Substitutions in a minibinder against a MIP18 family-like domain-containing protein

The target was a MIP18 family-like domain-containing protein, with the sequence: MVTKEEVLEALKAVSDPEIGYDVVNLGLVYDIQINGNRVYIKMTMTAPTCPVTPWILSEAQRVVEELPGVEACDIELVWDPPWNPKMMSDEAKQALNIDY

The starting minibinder, of 86 residues, had the sequence: GRRVEFLLFRISPKGDMRLLSRLDRVYSDREILRLLREALEFAERAEDGYVEVYEDYFSVEYRENGRTYEFVIYAEGIREFYERLQ

Here is the predicted structure of the unmutated complex.
């Protein structure tokens, strides 16, 4: 049975190519719900005008669907609450030289 | 050939997006040109059809049955194929 920890680890393979950091460390993953072999993920992006957003969502679905025990992953992009830099991990904030 | 990825999204009035379909396949240059021509023709016929083109990304946003959709064709260098049709 897949766990939230396994899903989060898989999502670390998905990066925002404009920023150069993964979606988990950027704080873009808002929710993960697991129901048996189905996974639902609620995500956001750092800005609504990013042309790579469709690709990022597609990659997120793919890496999660490749996990053993996952038959389907539903990805939803949401804009509420709006993302802000405080949502990044301490590691990402330090690497991007962001004063918090 | 090169890898071509097709994505279909439904877009809510607030701009939230749900990925409805994902498919990828290897296409020849000739097949990519045909695909783009068909997509452009679809965009002209569609309700509120709107095309965006970037270096590796081609999309059509449109309305159907009261809902907003976007289909995306992702392929390395797809803008060059689009420009060959102009």
């Amino acid at each position: 049975m897949v766990t939230k920890e396994e899903v989060l680890e898989a999502l670390k393979a998905v990066s925002d190519p404009e920023i150069g950091y993964d979606v988990v460390n950027l704080g873009l993953v808002y929710d993960i719900q697991i129901n048996g072999n189905r996974v639902y993920i609620k995500m956001t992006m750092t800005a609504p005008t990013c042309p790579v957003t469709p690709w990022i969502l597609s990659e997120a679905q793919r890496v999660v669907e490749e996990l053993p025990g996952v038959e389907a992953c539903d990805i939803e992009l949401v804009w509420d609450p709006p993302w802000n830099p405080k949502m990044m991990s301490d590691e990402a904030k330090q690497a991007l030289n962001i004063d918090y | 050939g090169r890898r071509v990825e097709f994505l279909l999204f439904r877009i809510s009035p607030k701009g939230d997006m749900r990925l409805l379909s994902r498919l990828d396949r290897v296409y020849s240059d000739r097949e990519i040109l045909r695909l783009l021509r068909e997509a452009l023709e679809f965009a002209e016929r569609a309700e509120d059809g709107y095309v965006e083109v970037y270096e590796d990304y081609f999309s059509v946003e449109y309305r159907e049955n009261g809902r907003t959709y976007e289909f995306v064709i992702y392929a390395e260098g797809i803008r060059e194929f689009y420009e060959r049709l102009q």

All structures and outcomes described here were predicted by computation, and none was measured.

1. The first variant carried D16L, in strand 2 of the binder. The starting design could not be placed reliably on the target, so D16 had no assignable contacts. Predicted affinity was lower with leucine, and the starting design remained the current lead. The variant's placement was also uncertain, leaving no structural explanation.

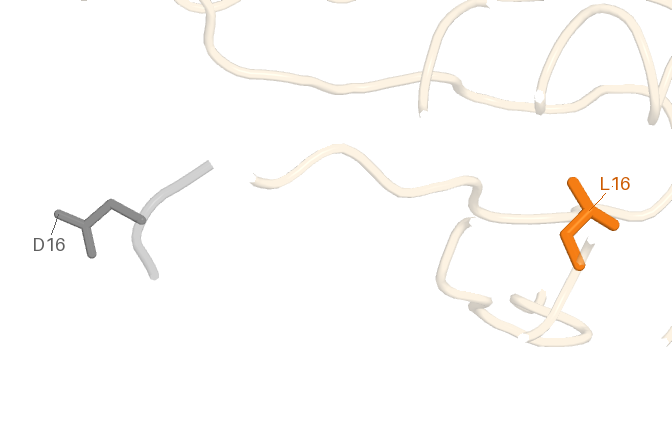
D16L, with the old binder laid onto the new pose and no target residue near enough to draw; close-ups show old side chains in gray, new ones in orange and target residues in blue. These views use one predicted model apiece and draw its polar contacts as dashes; the text goes by what most predictions agree on, which may be fewer bonds.

2. F9H replaced a phenylalanine in strand 1, whose partners were likewise unknown, with the more polar histidine. The variant had lower predicted affinity and was discarded. It gave no dependable binding mode from which to infer a cause.

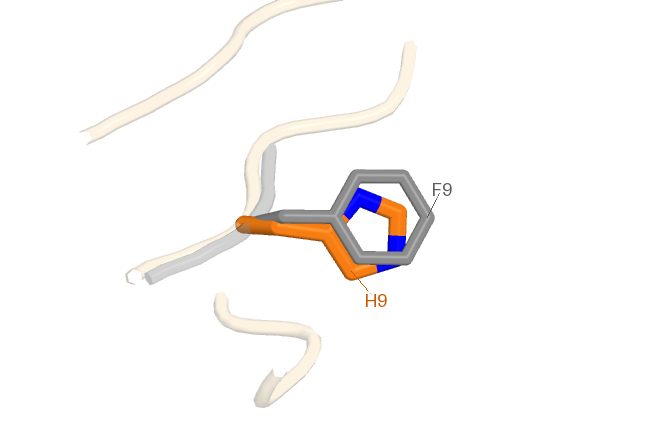
F9H, with the old binder laid onto the new pose and no target residue close enough to draw.

3. D16E lengthened the acidic side chain at binder position 16, still without known contacts, by one methylene group. Predicted affinity was lower than for the starting design, which was kept. The complex remained poorly defined and did not explain the loss.

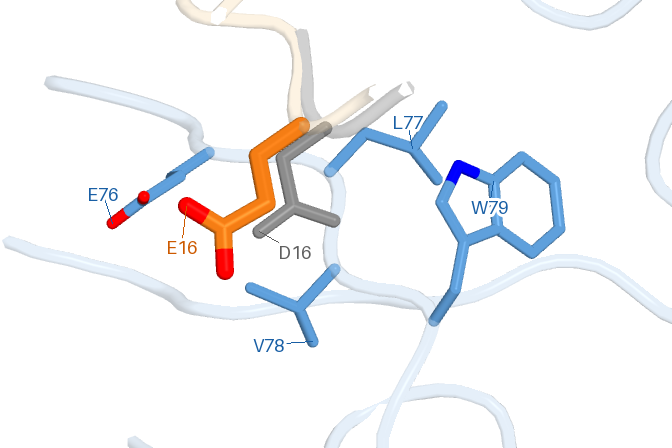
D16E beside target residues E76, L77, V78 and W79.

4. M17Y in strand 2 was combined with Y57A in strand 4, adding one aromatic ring and removing another. Neither original residue had identifiable partners. The pair lowered predicted affinity and was dropped. No reliable placement emerged, and the two effects could not be separated.

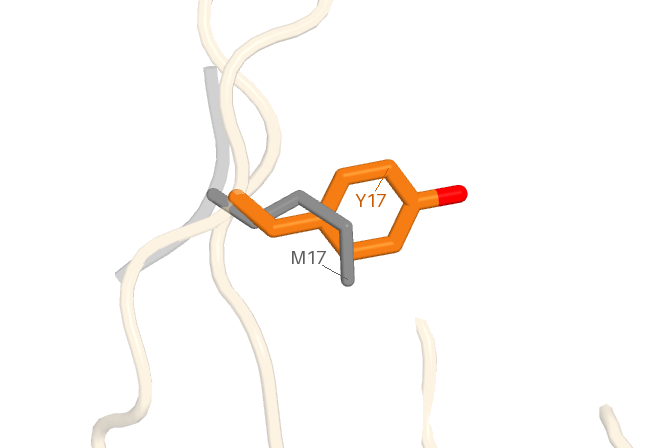
M17Y, with the old binder laid onto the new pose and no target residue within drawing range.

5. D16N exchanged the strand 2 aspartate, whose contacts were undefined, for its neutral amide counterpart. Predicted affinity was higher, and this variant became the current lead. The binder now adopted a well-defined position, with N16 resting against target L77 and V78 and hydrogen bonding to the backbone of target W79. The asparagine side chain can donate a hydrogen bond, unlike leucine or ionized aspartate and glutamate, which may explain why removing the charge with leucine had not sufficed.

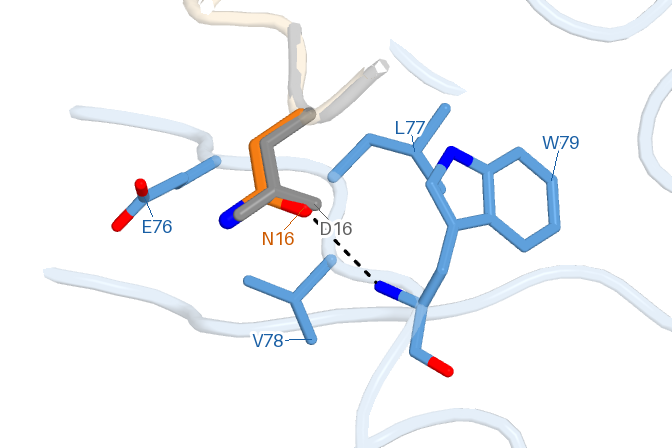
D16N beside target residues E76, L77, V78 and W79.

6. G15Q added a side chain to the neighboring strand 2 glycine, whose backbone hydrogen bonded to target W79. Predicted affinity was far lower, and the substitution was rejected. The binder no longer had a dependable position. Glycine's small size or backbone freedom may have eased the close approach to the target loop.

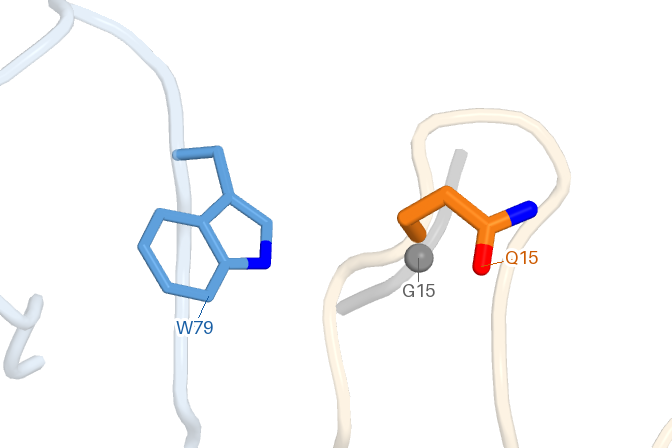
G15Q beside target residue W79.

7. R22E reversed a charge in strand 2. The arginine had lain against target S58 and R62, hydrogen bonded to Q61 and formed a salt bridge with E65, all on a target helix. The current lead was retained, as the variant's predicted affinity was much lower. Its placement became uncertain, probably because glutamate would forfeit the salt bridge and repel target E65.

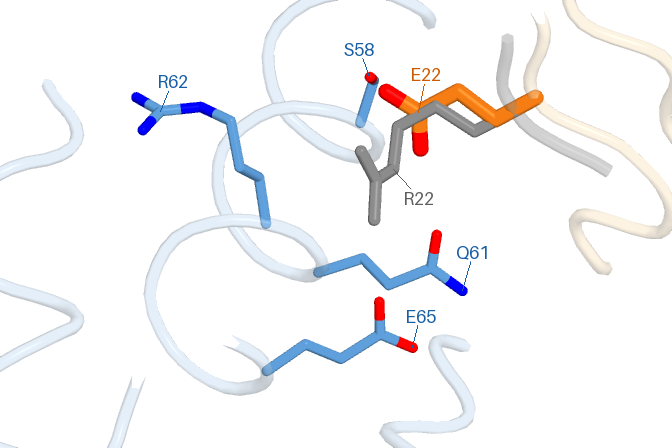
R22E laid onto the earlier design's pose, with target residues S58, Q61, R62 and E65.

8. R18P, L19I and R22K altered strand 2 together. Binder R18 had formed salt bridges with target D74 and E76, L19 had touched target Q61 and paired its backbone with target I75, and R22 had engaged the target helix. Predicted affinity was far lower, and none of these substitutions was kept. No reliable complex was obtained. Proline could have distorted the strand pairing, although isoleucine's branching or lysine's more limited hydrogen bonding might also have contributed.

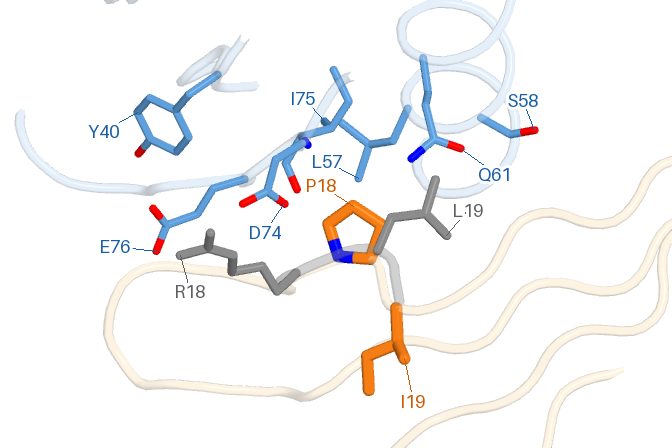
L19I and R18P laid onto the earlier design's pose, with target residues including Q61, D74, I75 and E76.

9. E5R in strand 1 was paired with Y74F in strand 5. Binder E5 had hydrogen bonded to target S58 near the similarly charged target E59, and binder Y74 had rested on target P54 and W55. Predicted affinity was far higher, so both substitutions joined D16N in the current lead. R5 kept the hydrogen bond, contacted target W55 and formed a salt bridge with E59, despite lying near the positive target R62. F74 retained the tyrosine's partners, and binder L19 gained contact with target S58. Replacing repulsion from E59 with attraction was the likeliest explanation, but neither substitution was tested alone.

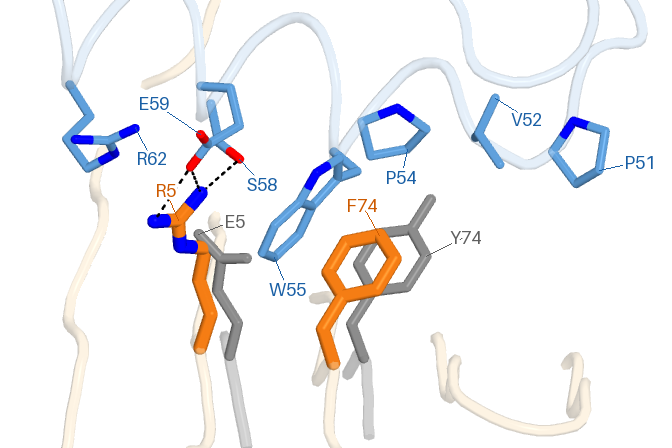
E5R and Y74F with target residues including P54, W55, S58, E59 and R62.

10. V72A shortened a strand 5 residue that had sat against target P54. Lower predicted affinity resulted, and valine was retained. Alanine made no persistent contact with the target, suggesting that the larger side chain had provided useful nonpolar cover for the proline ring.

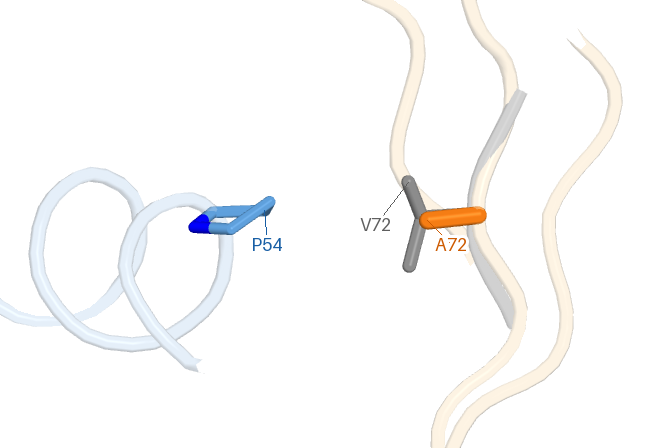
V72A beside target residue P54.

11. N16I and L19M were introduced in strand 2. Binder N16 had contacted target L77, V78 and the W79 backbone, while binder L19 had touched target S58 and Q61 and paired with the I75 backbone. The variant showed much lower predicted affinity and was set aside. Its binding mode was unresolved. Isoleucine could not supply the amide's hydrogen bond, a plausible cause, though the flexible methionine may have shared responsibility.

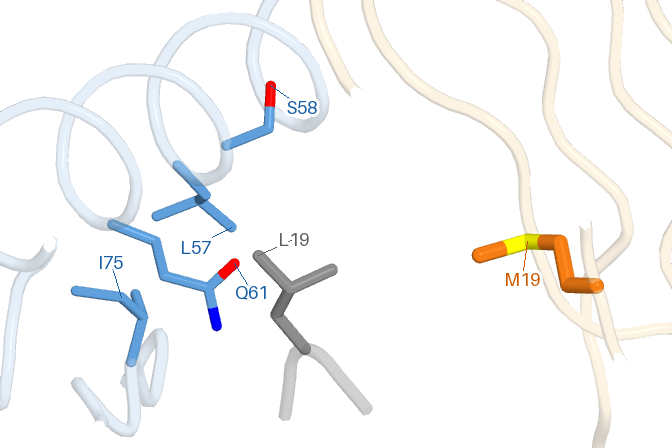
L19M laid onto the earlier design's pose, with target residues L57, S58, Q61 and I75.

12. R2K in strand 1 and Y69F in strand 5 replaced residues that had no sustained contact with the target. Predicted affinity was essentially unchanged, and the current lead stood. Neither new residue engaged the target, consistent with conservative changes outside the interface.

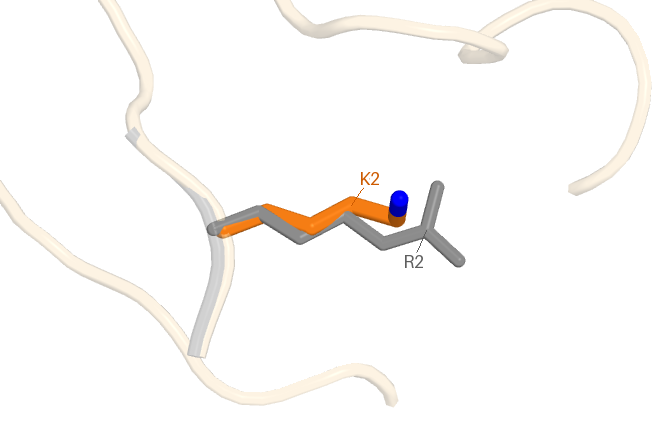
R2K, with no target residue close enough to draw.

13. L23I and V26E in strand 2 were combined with A46G in helix 1. None of the original residues had touched the target consistently. Predicted affinity stayed about the same, and the variant was not adopted. The replacements also lacked lasting contacts, and although binder R5 gained packing against target S58, no net benefit was evident.

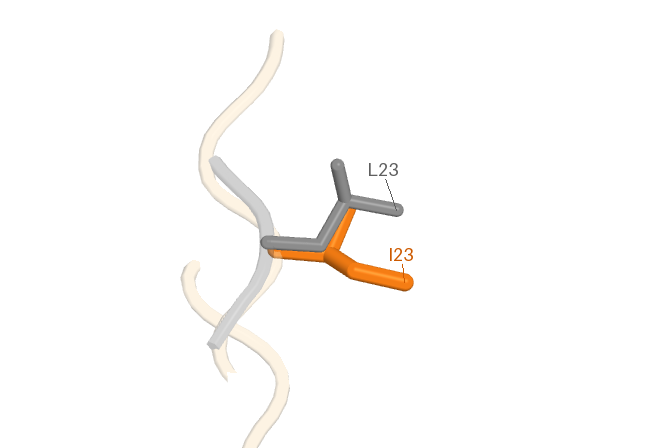
L23I, with no target residue within drawing range.

14. F9N and F74L removed aromatic rings from strands 1 and 5. Binder F9 had covered target P54 and L57, and binder F74 had covered target P54 and W55. Predicted affinity was far lower, so both phenylalanines stayed. The variant could not be positioned reliably. Smaller side chains, one of them polar, presumably fitted this hydrophobic patch poorly, though their separate costs were unknown.

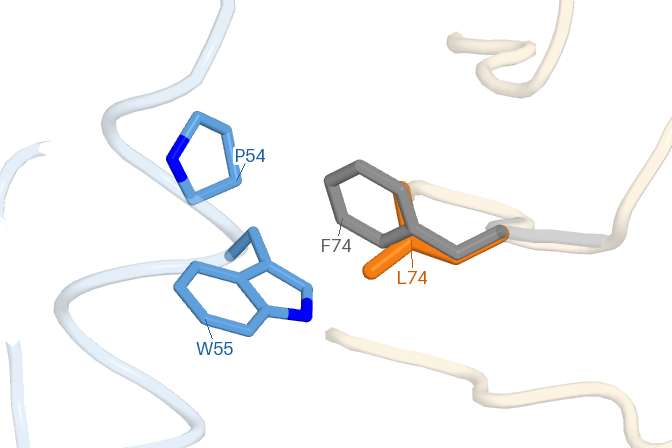
F74L beside target residues P54 and W55.

15. L7H, M17W and F74E spanned strands 1, 2 and 5. Binder L7 had contacted target P54 and S58, M17 had lain against target L77 and paired with its backbone, and F74 had rested on target P54 and W55. The combination gave much lower predicted affinity and was discarded. It had no well-defined placement. Polar groups facing target P54, crowding by tryptophan near L77, or both could have been responsible.

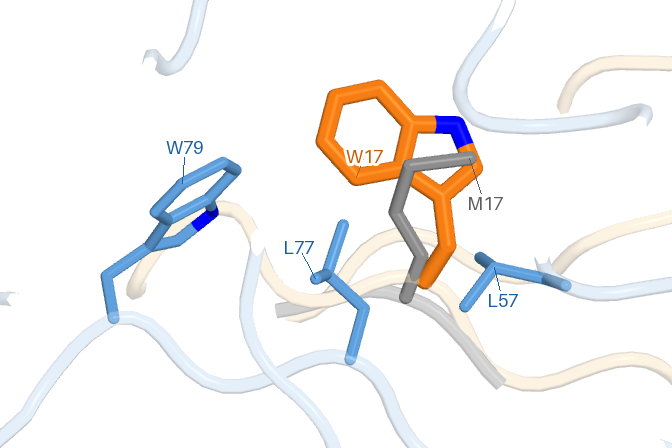
M17W laid onto the earlier design's pose, with target residues L57, L77 and W79.

16. L7M in strand 1 accompanied R18W and R22Q in strand 2. In the current lead, L7 contacted target P54 and S58, R18 only grazed target Y40, D74 and I75, and R22 engaged target S58, Q61, R62 and E65. Predicted affinity was far lower, and the variant was rejected. M7 kept the leucine's partners, W18 lay against target E76, and Q22 hydrogen bonded to target S58 and Q61 but lacked the E65 salt bridge. Binder N16 also lost its hydrogen bond to target W79, and binder F74 its contact with target P54. These losses probably outweighed the gains, although no single substitution could be blamed.

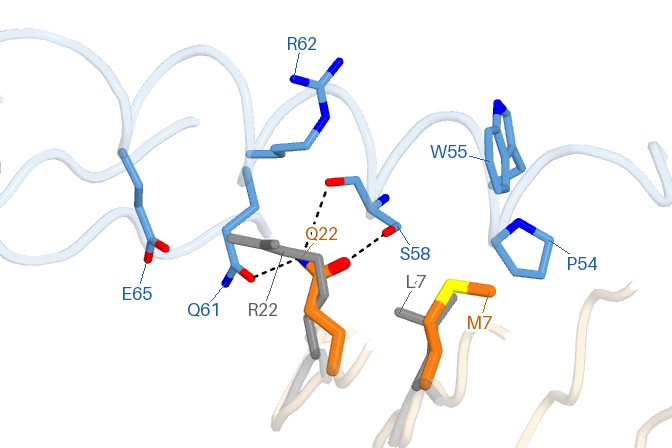
R22Q and L7M with target residues P54, W55, S58, Q61, R62 and E65.

17. F6L in strand 1, A46G in helix 1 and E70M in strand 5 replaced residues without persistent target contacts. The variant had higher predicted affinity and became the current lead. L6 and G46 remained outside the interface, and M70 only brushed target P54. Elsewhere, binder R5 settled against target S58, and binder E52 and Y54 against target C50. Removing a charge near the hydrophobic patch or subtly reseating the sheet may have helped, but the new residues' own contacts explained little.

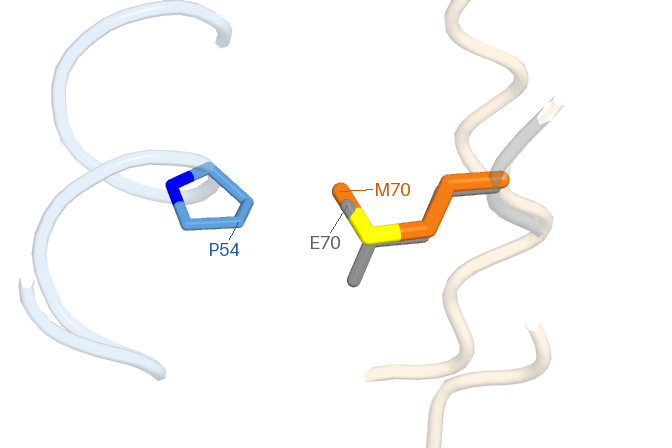
E70M beside target residue P54.

18. R5Q, G15I and E52R altered strands 1, 2 and 3. Binder R5 had engaged target W55, S58 and E59, G15 had hydrogen bonded to target W79, and E52 had touched target C50. Predicted affinity was much lower, and the current lead was kept. I15 preserved the backbone hydrogen bond, but Q5 merely skimmed target W55, as R52 did target T49 and C50. Binder L19 lost contact with target S58, and binder Y57 with target P54. Losing the E59 salt bridge and S58 hydrogen bond plausibly contributed, though bulk at position 15 or the charge reversal at 52 could also have mattered.

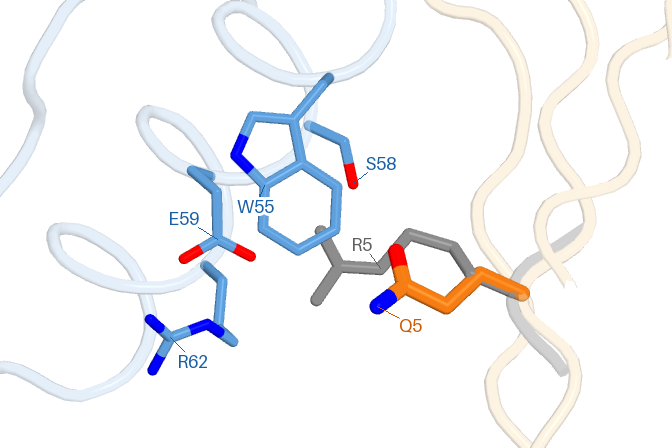
R5Q with target residues W55, S58, E59 and R62.

The best design overall was variant 17, which carried E5R, F6L, D16N, A46G, E70M and Y74F. Its modelled interface was well defined, and its predicted affinity was far higher than that of the starting design.

Its sequence was: GRRVRLLLFRISPKGNMRLLSRLDRVYSDREILRLLREALEFAERGEDGYVEVYEDYFSVEYRENGRTYMFVIFAEGIREFYERLQ

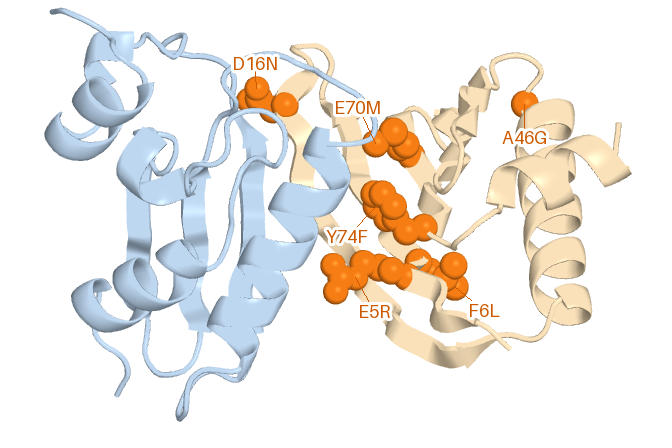
The final complex, with the target in pale blue, the binder in pale orange and side chains that differ from the start as orange spheres.

Taken together, the predictions favored a binder that paired a strand with the target's strand while covering the nearby helix. Binder M17 and L19 made backbone hydrogen bonds with target L77 and I75, and binder G15 and N16 extended the bonding to target W79. Glycine was preferred at position 15, and asparagine outperformed acidic residues and leucine at position 16.

Along the target helix, the predictions favored arginines at binder positions 5 and 22, forming salt bridges with target E59 and E65. The patch around target P54, W55 and L57 suited nonpolar side chains, supplied by binder L7, F9, V72 and F74, while binder Y54 and Y57 covered target C50 and P51 in the adjoining loop.

Single substitutions argued against glutamine at binder position 15, an acid at 22 and truncation at 72. Combined substitutions argued, less specifically, against proline in the pairing strand, polar groups over the hydrophobic patch and loss of either interface arginine. The changes tested at binder positions 2, 23, 26 and 69 had little net effect on predicted affinity.